# Side-chain replacements in a nanobody against ThiS

The target was ThiS, a sulfur carrier protein of thiamine biosynthesis, from an unclassified Candidatus Omnitrophota bacterium. The site covered strands, neighbouring loops and the C-terminal tail.

Target sequence: MLSMKITVNGQEKVFESSLSLENLIENLSQNKDHVIAELNGNIIKSSKWLSTAISDGDAIELVTFVGGG

Starting nanobody (VHH): EVQLVESGGGVVQPGGSLRLSCAASGFTFSRHLMHWVRQAPGKGPEWVSSIGSGGGSTLYADSVKGRFTISRDNSKNTLYLQMNSLRPEDTALYYCARTGGGIYDIRSFISALGYSSQGTLVTVSS

A model of the two together, with the target as the first chain:
């Protein structure tokens, strides 16, 4: 079984298989519309999330601002 | 102690330009995702723009896309916002911000920024 270890928002996450950035965001966020996703220092635009593969050792920051008007 | 000090605001006519600066200290600036947010009088608070820690990747709110440019100079620990084609609705108190990952209520977030910074006021009026 292939394991993948990544860091999301400073916390280690372990997955049994590789996944796309879009799959990761869907698994971790209920409000995709305003998510800012940074992968290894680079913001990835939402149009590229499905085509962006997550690799072992990746660092992801997911930031959402809510409540604005 | 983390400190972010905004400057460069002022009064300009519609169609004018301003460049905001944000001097950072107390943390490793080059390793952090940075943002501009704003609070207009009588309106809700608003996220404006973000830039990745590497400096080559940016996002903008639809209301400012094509008019504003976020940038950073990691050698000077400084974040910038170039604002062109300014409109009256851009009138606001602007703050720069650092975040870790998470979900942030924008009203609480800007309120907390106001404890550590005065922001920089941009007024667009004839």

All structures and outcomes were computed by modelling and comparing interfaces; none was measured. Numbering is sequential along each chain and follows no antibody scheme.

Initially, binder residues 53–57 met the target around Glu38 and Gly41–Ile43. The binder's long CDR3 loop made backbone hydrogen bonds with target Leu62, Thr64 and Val66, while hydrophobic side chains surrounded target Phe65. Each round modified the best design so far, called the parent.

## Round 1: p.Gly54Arg, p.Ile106Leu

In this variant, the predicted interaction was greatly strengthened. Binder Arg54 kept glycine's backbone bond to target Gly41, packed against that residue and hydrogen-bonded to the target Asn40 backbone. Binder Leu106 retained target Phe65 and Val66 and also reached Gly68. Either replacement may have helped, and both were carried forward.

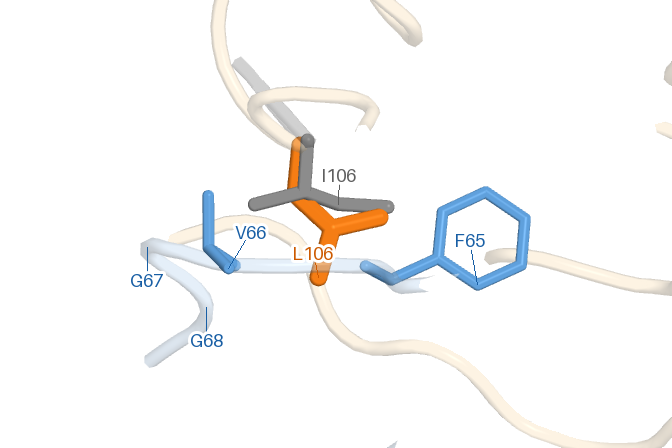
The p.Ile106Leu replacement, with the old side chain gray, the new one orange and target Phe65–Gly68 blue. These views use one predicted model apiece and draw its polar contacts as dashes; some don't hold up in repeat predictions, and the text doesn't count them.

## Round 2: p.Ser53Thr, p.Arg54Lys, p.Ile103Phe, p.Asp105Glu

After these replacements, the binder showed a large loss in predicted affinity, and the parent stayed. Binder Thr53 still bonded to target Glu38 but lost serine's backbone bond to Gly41, perhaps because branching disturbed the loop. The other replacements kept their contacts, though they could also have contributed.

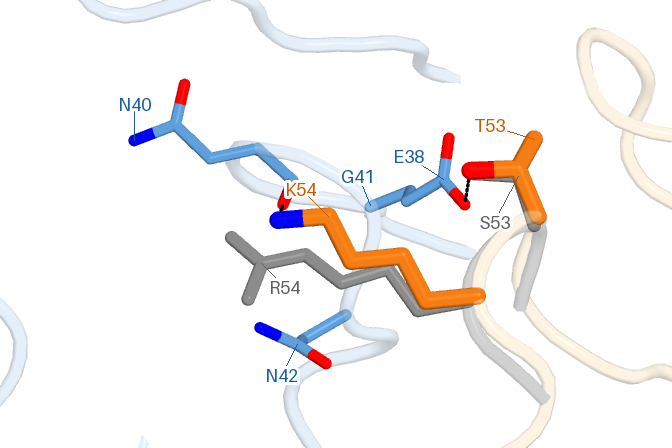
Replacements p.Arg54Lys and p.Ser53Thr with target Glu38 and Asn40–Asn42.

## Round 3: p.Leu33Tyr, p.Arg54Lys, p.Ser57Gly, p.Ile103Arg

Modelled engagement waned sharply, and the variant could not be placed reliably. In the retained parent, binder Leu33 and Ser57 lay against target Ile43, and binder Ile103 against target Thr64 and Val66. Changes in size or charge may have spoiled this packing.

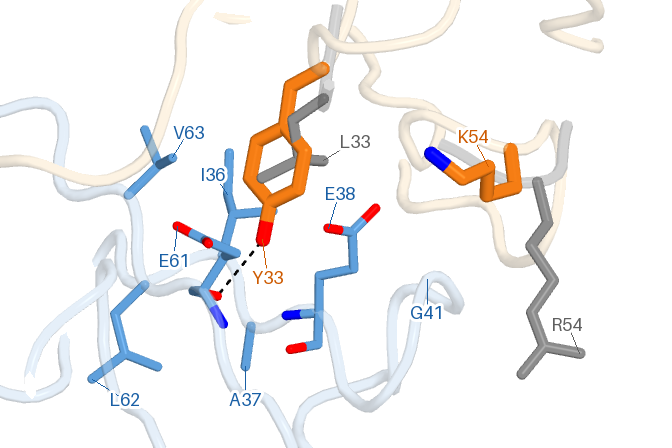
Replacements p.Leu33Tyr and p.Arg54Lys with target Ile36, Glu38, Gly41 and Val63.

## Round 4: p.Ile103Leu, p.Leu106Ile

This variant was predicted to be a much poorer binder and was dropped. Binder Leu103 lost isoleucine's packing against target Thr64 and Val66. Binder Ile106 kept target Phe65 but lost Gly68 and the Val66 backbone bond. Ile106 had made that bond in the starting design, so its loss probably depended on the surrounding residues.

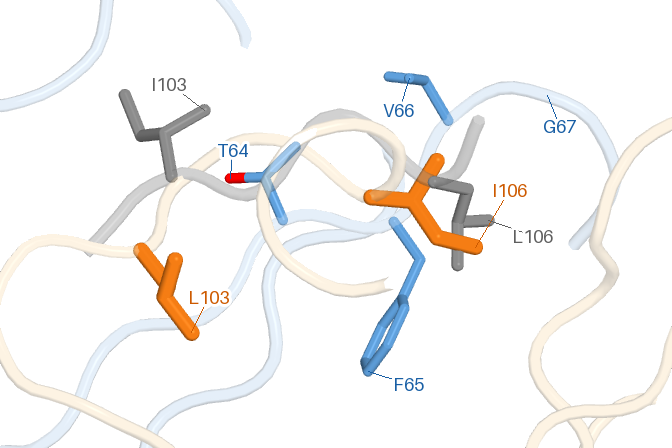
Replacements p.Leu106Ile and p.Ile103Leu with target Thr64–Gly67, the old binder overlaid on the new pose.

## Round 5: p.Thr58Glu, p.Gly101Ser, p.Gly102Arg, p.Phe109Leu

The predicted outcome was a gain of affinity, and all four replacements entered the parent. Binder Arg102 kept the backbone bond to target Thr64 and lost the one to Leu62, but lay against Asn9 and bonded to the Leu28 backbone. The backbone of binder Gly100 also gained a bond to target Asn9.

Binder Ser101 lost glycine's bond to target Glu61, binder Glu58 remained peripheral, and binder Leu109 still met target Phe65. Arginine's reach plausibly helped, although its effect was not isolated.

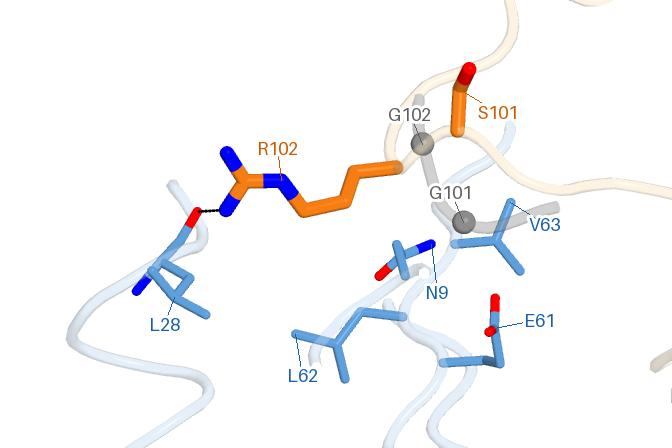
Replacements p.Gly102Arg and p.Gly101Ser with target Asn9, Leu28 and Glu61–Val63.

## Round 6: p.Arg54Gly, p.Glu58Thr

Predicted binding moved steeply downward, so the parent stood. Binder Gly54 kept only its backbone bond to target Gly41, and binder Gly100 and Arg102 lost their contacts with target Asn9. Binder position 58 only grazed the target in either form, making the missing arginine the likelier cause.

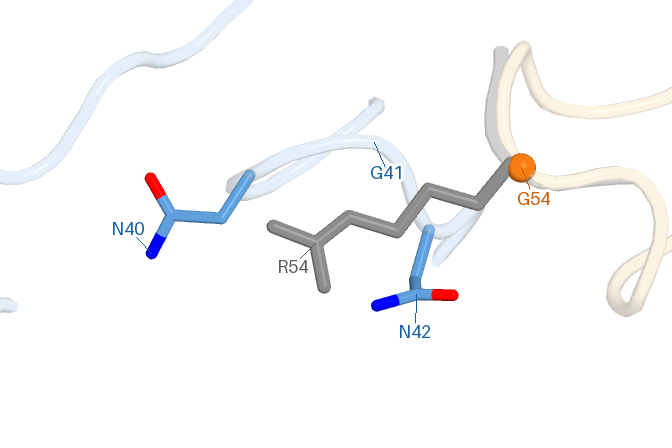
The p.Arg54Gly replacement with target Asn40–Asn42.

## Round 7: p.Asp105Tyr, p.Arg107Asn

In this variant, the computed interaction was greatly weakened, and neither replacement was kept. Binder Asn107 lost arginine's bond to the target Gly67 backbone, possibly for lack of reach, and the binder shifted. Binder Asp105 had only brushed the target, and tyrosine found no stable contact.

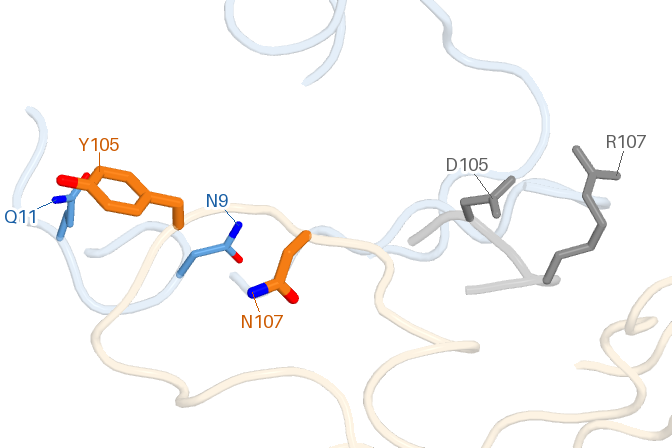
Replacements p.Arg107Asn and p.Asp105Tyr with target Asn9 and Gln11, the old binder overlaid on the new pose.

## Round 8: p.Leu33Asp, p.Ser57Val, p.Leu59Val, p.Leu109Met

After these replacements, expected affinity fell far below the parent's, and no dependable arrangement emerged. In the parent, which stayed, binder Leu33, Ser57 and Leu59 surrounded target Ile43. Aspartate may have both thinned that packing and repelled target Glu38.

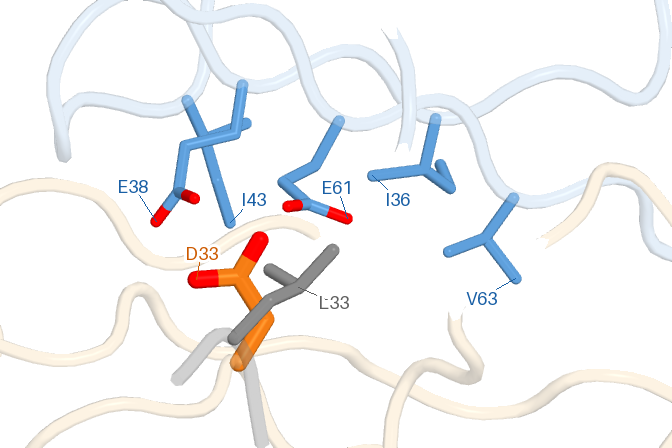
The p.Leu33Asp replacement with target Ile36, Glu38, Ile43 and Glu61.

## Round 9: p.Ile51Leu, p.Tyr104Phe

Predicted engagement waned markedly, leaving the parent in place. Binder Phe104 kept the backbone bonds and packing against target Phe65 but lost Val63. Contacts with target Asn9 also disappeared, as did that between binder Leu109 and target Phe65. Tyrosine's hydroxyl may have helped seat the loop, though binder position 51, with little target contact, could have acted indirectly.

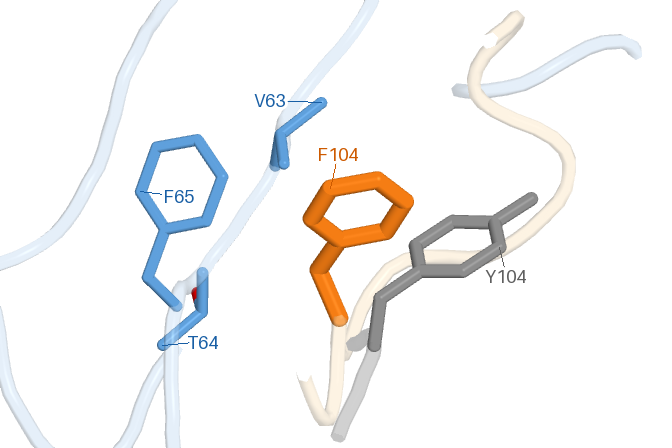
The p.Tyr104Phe replacement with target Val63–Phe65.

## Round 10: p.Ile51Leu, p.Arg102Lys

The variant behaved in the model as a severely compromised binder and was discarded. Binder Lys102 preserved the charge but lost arginine's contacts with target Asn9 and Leu28 and its backbone bond to Thr64. This suggested a role for arginine's broad hydrogen-bonding head, but p.Ile51Leu again clouded the comparison.

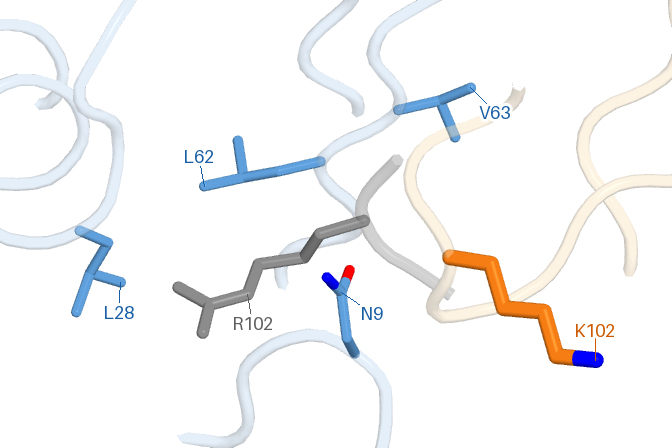
The p.Arg102Lys replacement with target Asn9, Leu28, Leu62 and Val63.

## Round 11: p.Leu33Val, p.Leu59Met

The prediction for this pair was a large loss of affinity, with no trustworthy placement. In the retained parent, Leu33 touched target Glu38 and Ile43, and binder Leu59 touched target Ile36, Ile43 and Lys45. Both replacements were hydrophobic, so shape probably mattered at one or both positions.

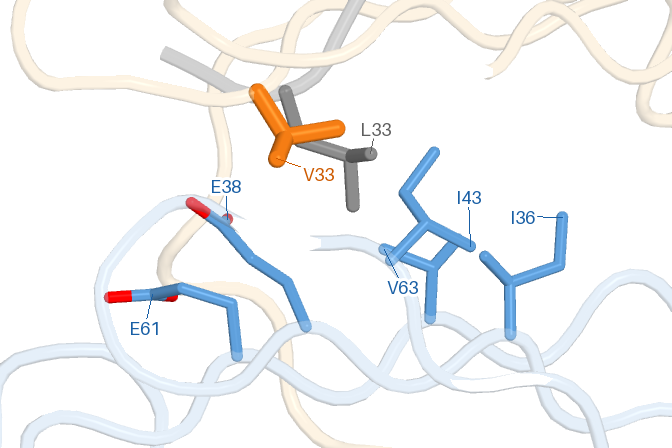
The p.Leu33Val replacement with target Ile36, Glu38 and Ile43.

## Round 12: p.Ser57Leu, p.Thr99Val, p.Ile103Tyr, p.Leu106Ile

Computed binding turned sharply downward, and the parent remained. Leucine could not supply binder Ser57's side-chain bond to the target Ile43 backbone. The other replaced residues had packed along target Val63, Phe65 and Val66. The complex was too uncertain to identify a cause.

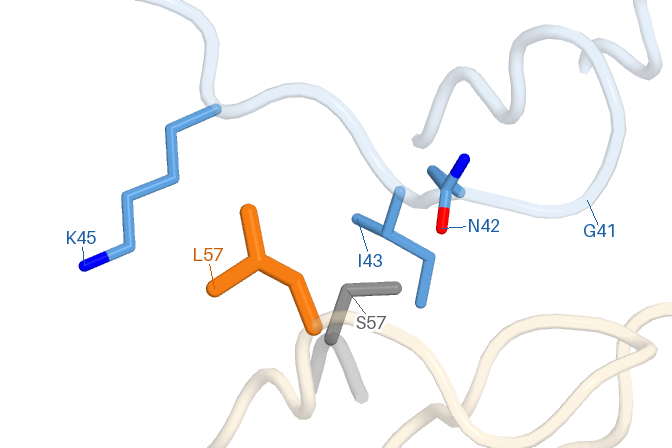
The p.Ser57Leu replacement with target Gly41–Ile43 and Lys45.

## Round 13: p.Leu33Tyr, p.Gly52Phe

With this pair, the predicted interaction was much weakened, and the parent was kept. Binder Leu33 and Gly52 had both lain near target Glu38 and Ile43. Aromatic rings may have overcrowded that space, although no reliable structure confirmed this.

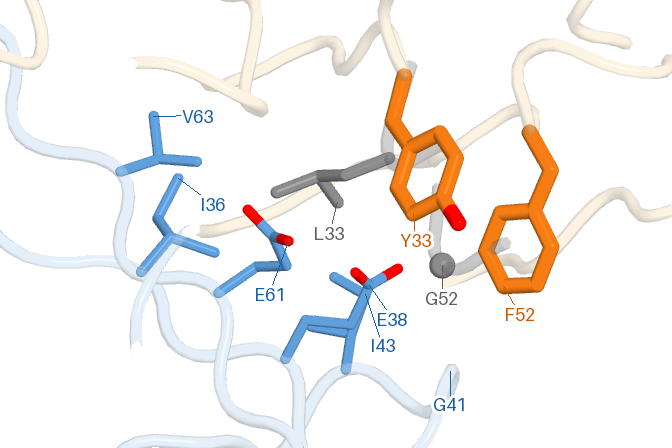
Replacements p.Leu33Tyr and p.Gly52Phe with target Glu38, Gly41 and Ile43.

## Round 14: p.Ser57His, p.Ile103Gln

After these replacements, predicted affinity dropped steeply and the binder's position was unresolved, so neither was adopted. Histidine may have been too large for binder Ser57's place beside target Asn42 and Ile43. Polar glutamine may also have suited target Val66 less well than isoleucine.

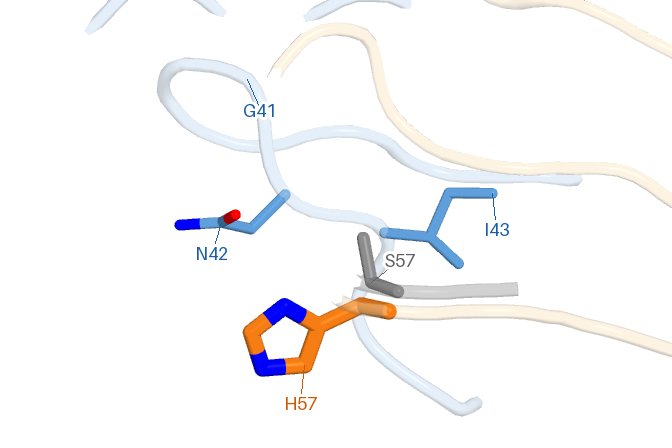
The p.Ser57His replacement with target Gly41–Ile43.

## Round 15: p.Arg54Gly, p.Arg102Gly

Modelled engagement diminished greatly, and the parent kept both arginines. The glycines made backbone bonds to target Gly41, Leu62 and Thr64, but the bonds to target Asn40 and Leu28 vanished. Backbone pairing apparently could not make up for the missing side chains.

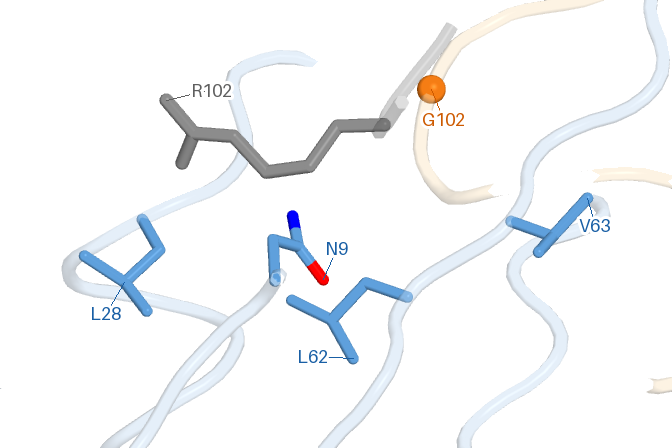
The p.Arg102Gly replacement with target Asn9, Leu28, Leu62 and Val63.

## Round 16: p.His35Tyr, p.Gly52Gln, p.Glu58Trp, p.Arg102Trp

This variant was modelled as a far weaker binder and was set aside. In the parent, His35 had met target Phe65, and binder Arg102 had reached target Asn9 and Leu28. Every replacement added bulk, so crowding was plausible, but the placement was too doubtful to tell.

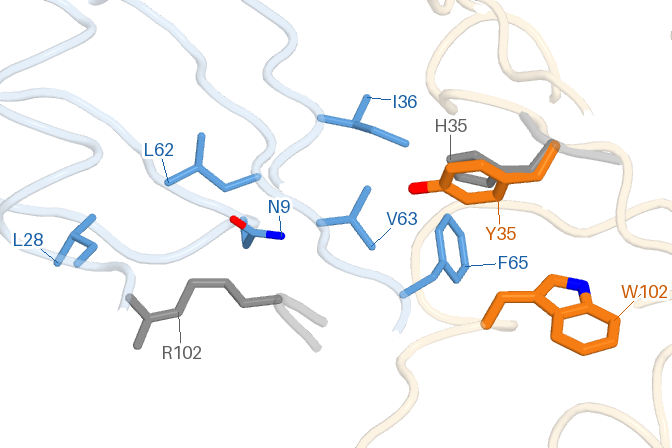
Replacements p.Arg102Trp and p.His35Tyr with target Asn9, Leu28 and Phe65, the variant overlaid on the parent's pose.

## Round 17: p.Ser50Leu, p.Tyr104Ile

The predicted result was a large loss of affinity, without a credible complex, and the parent stood. Leucine may have crowded target Ile36 and Ile43, which binder Ser50 had only skimmed. Isoleucine removed the binder ring that had rested on target Val63 and Phe65.

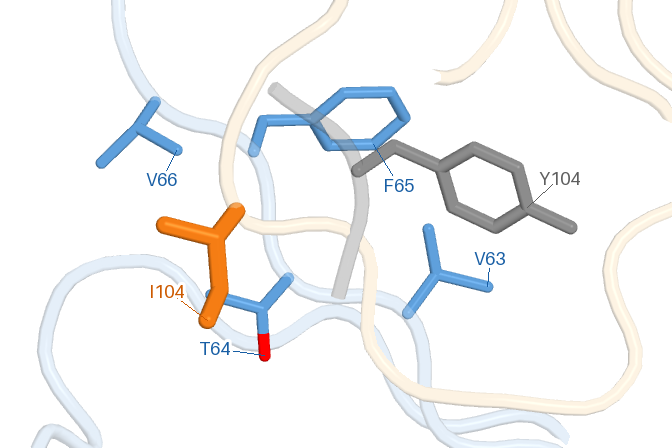
The p.Tyr104Ile replacement with target Val63–Val66.

## The resulting design

The best design came from round 5 and was predicted to bind far better than the start. It carried p.Gly54Arg, p.Thr58Glu, p.Gly101Ser, p.Gly102Arg, p.Ile106Leu and p.Phe109Leu.

Final sequence: EVQLVESGGGVVQPGGSLRLSCAASGFTFSRHLMHWVRQAPGKGPEWVSSIGSRGGSELYADSVKGRFTISRDNSKNTLYLQMNSLRPEDTALYYCARTGSRIYDLRSLISALGYSSQGTLVTVSS

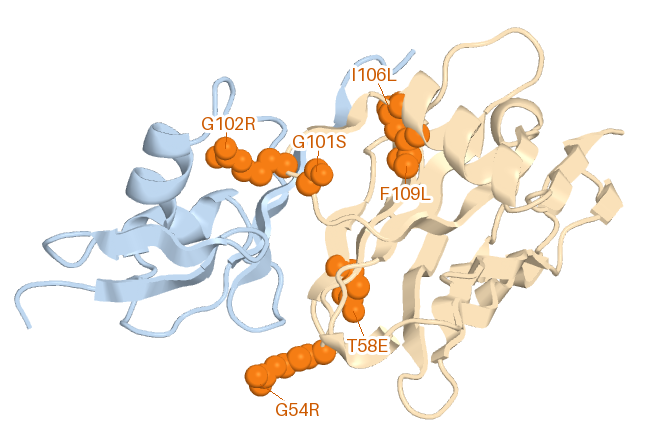
The final complex, with the target pale blue, the binder pale orange and side chains differing from the start as orange spheres.

## What the target wants from a binder

Replacements were always made in groups, so preferences at single positions remained inferences. The predictions favored backbone pairing of binder positions 102, 104 and 106 with target Thr64 and Val66, supported by binder Ile103. Binder His35, Trp47, Thr99, Tyr104, Leu106 and Leu109 formed a largely hydrophobic seat for target Phe65.

Around target Glu38 and Ile43, the predictions favored leucines at binder positions 33 and 59 and small hydrogen-bonding serines at 53 and 57. They also favored arginines at binder positions 54, 102 and 107, long enough to reach the target backbone at Asn40, Leu28 and Gly67, respectively.

The changes to avoid, by these predictions, were added bulk at binder positions 33, 50, 52 and 57, loss of those arginines, and replacement of binder Leu33, Ile103 or Tyr104. Even chemically conservative combinations brought large predicted losses.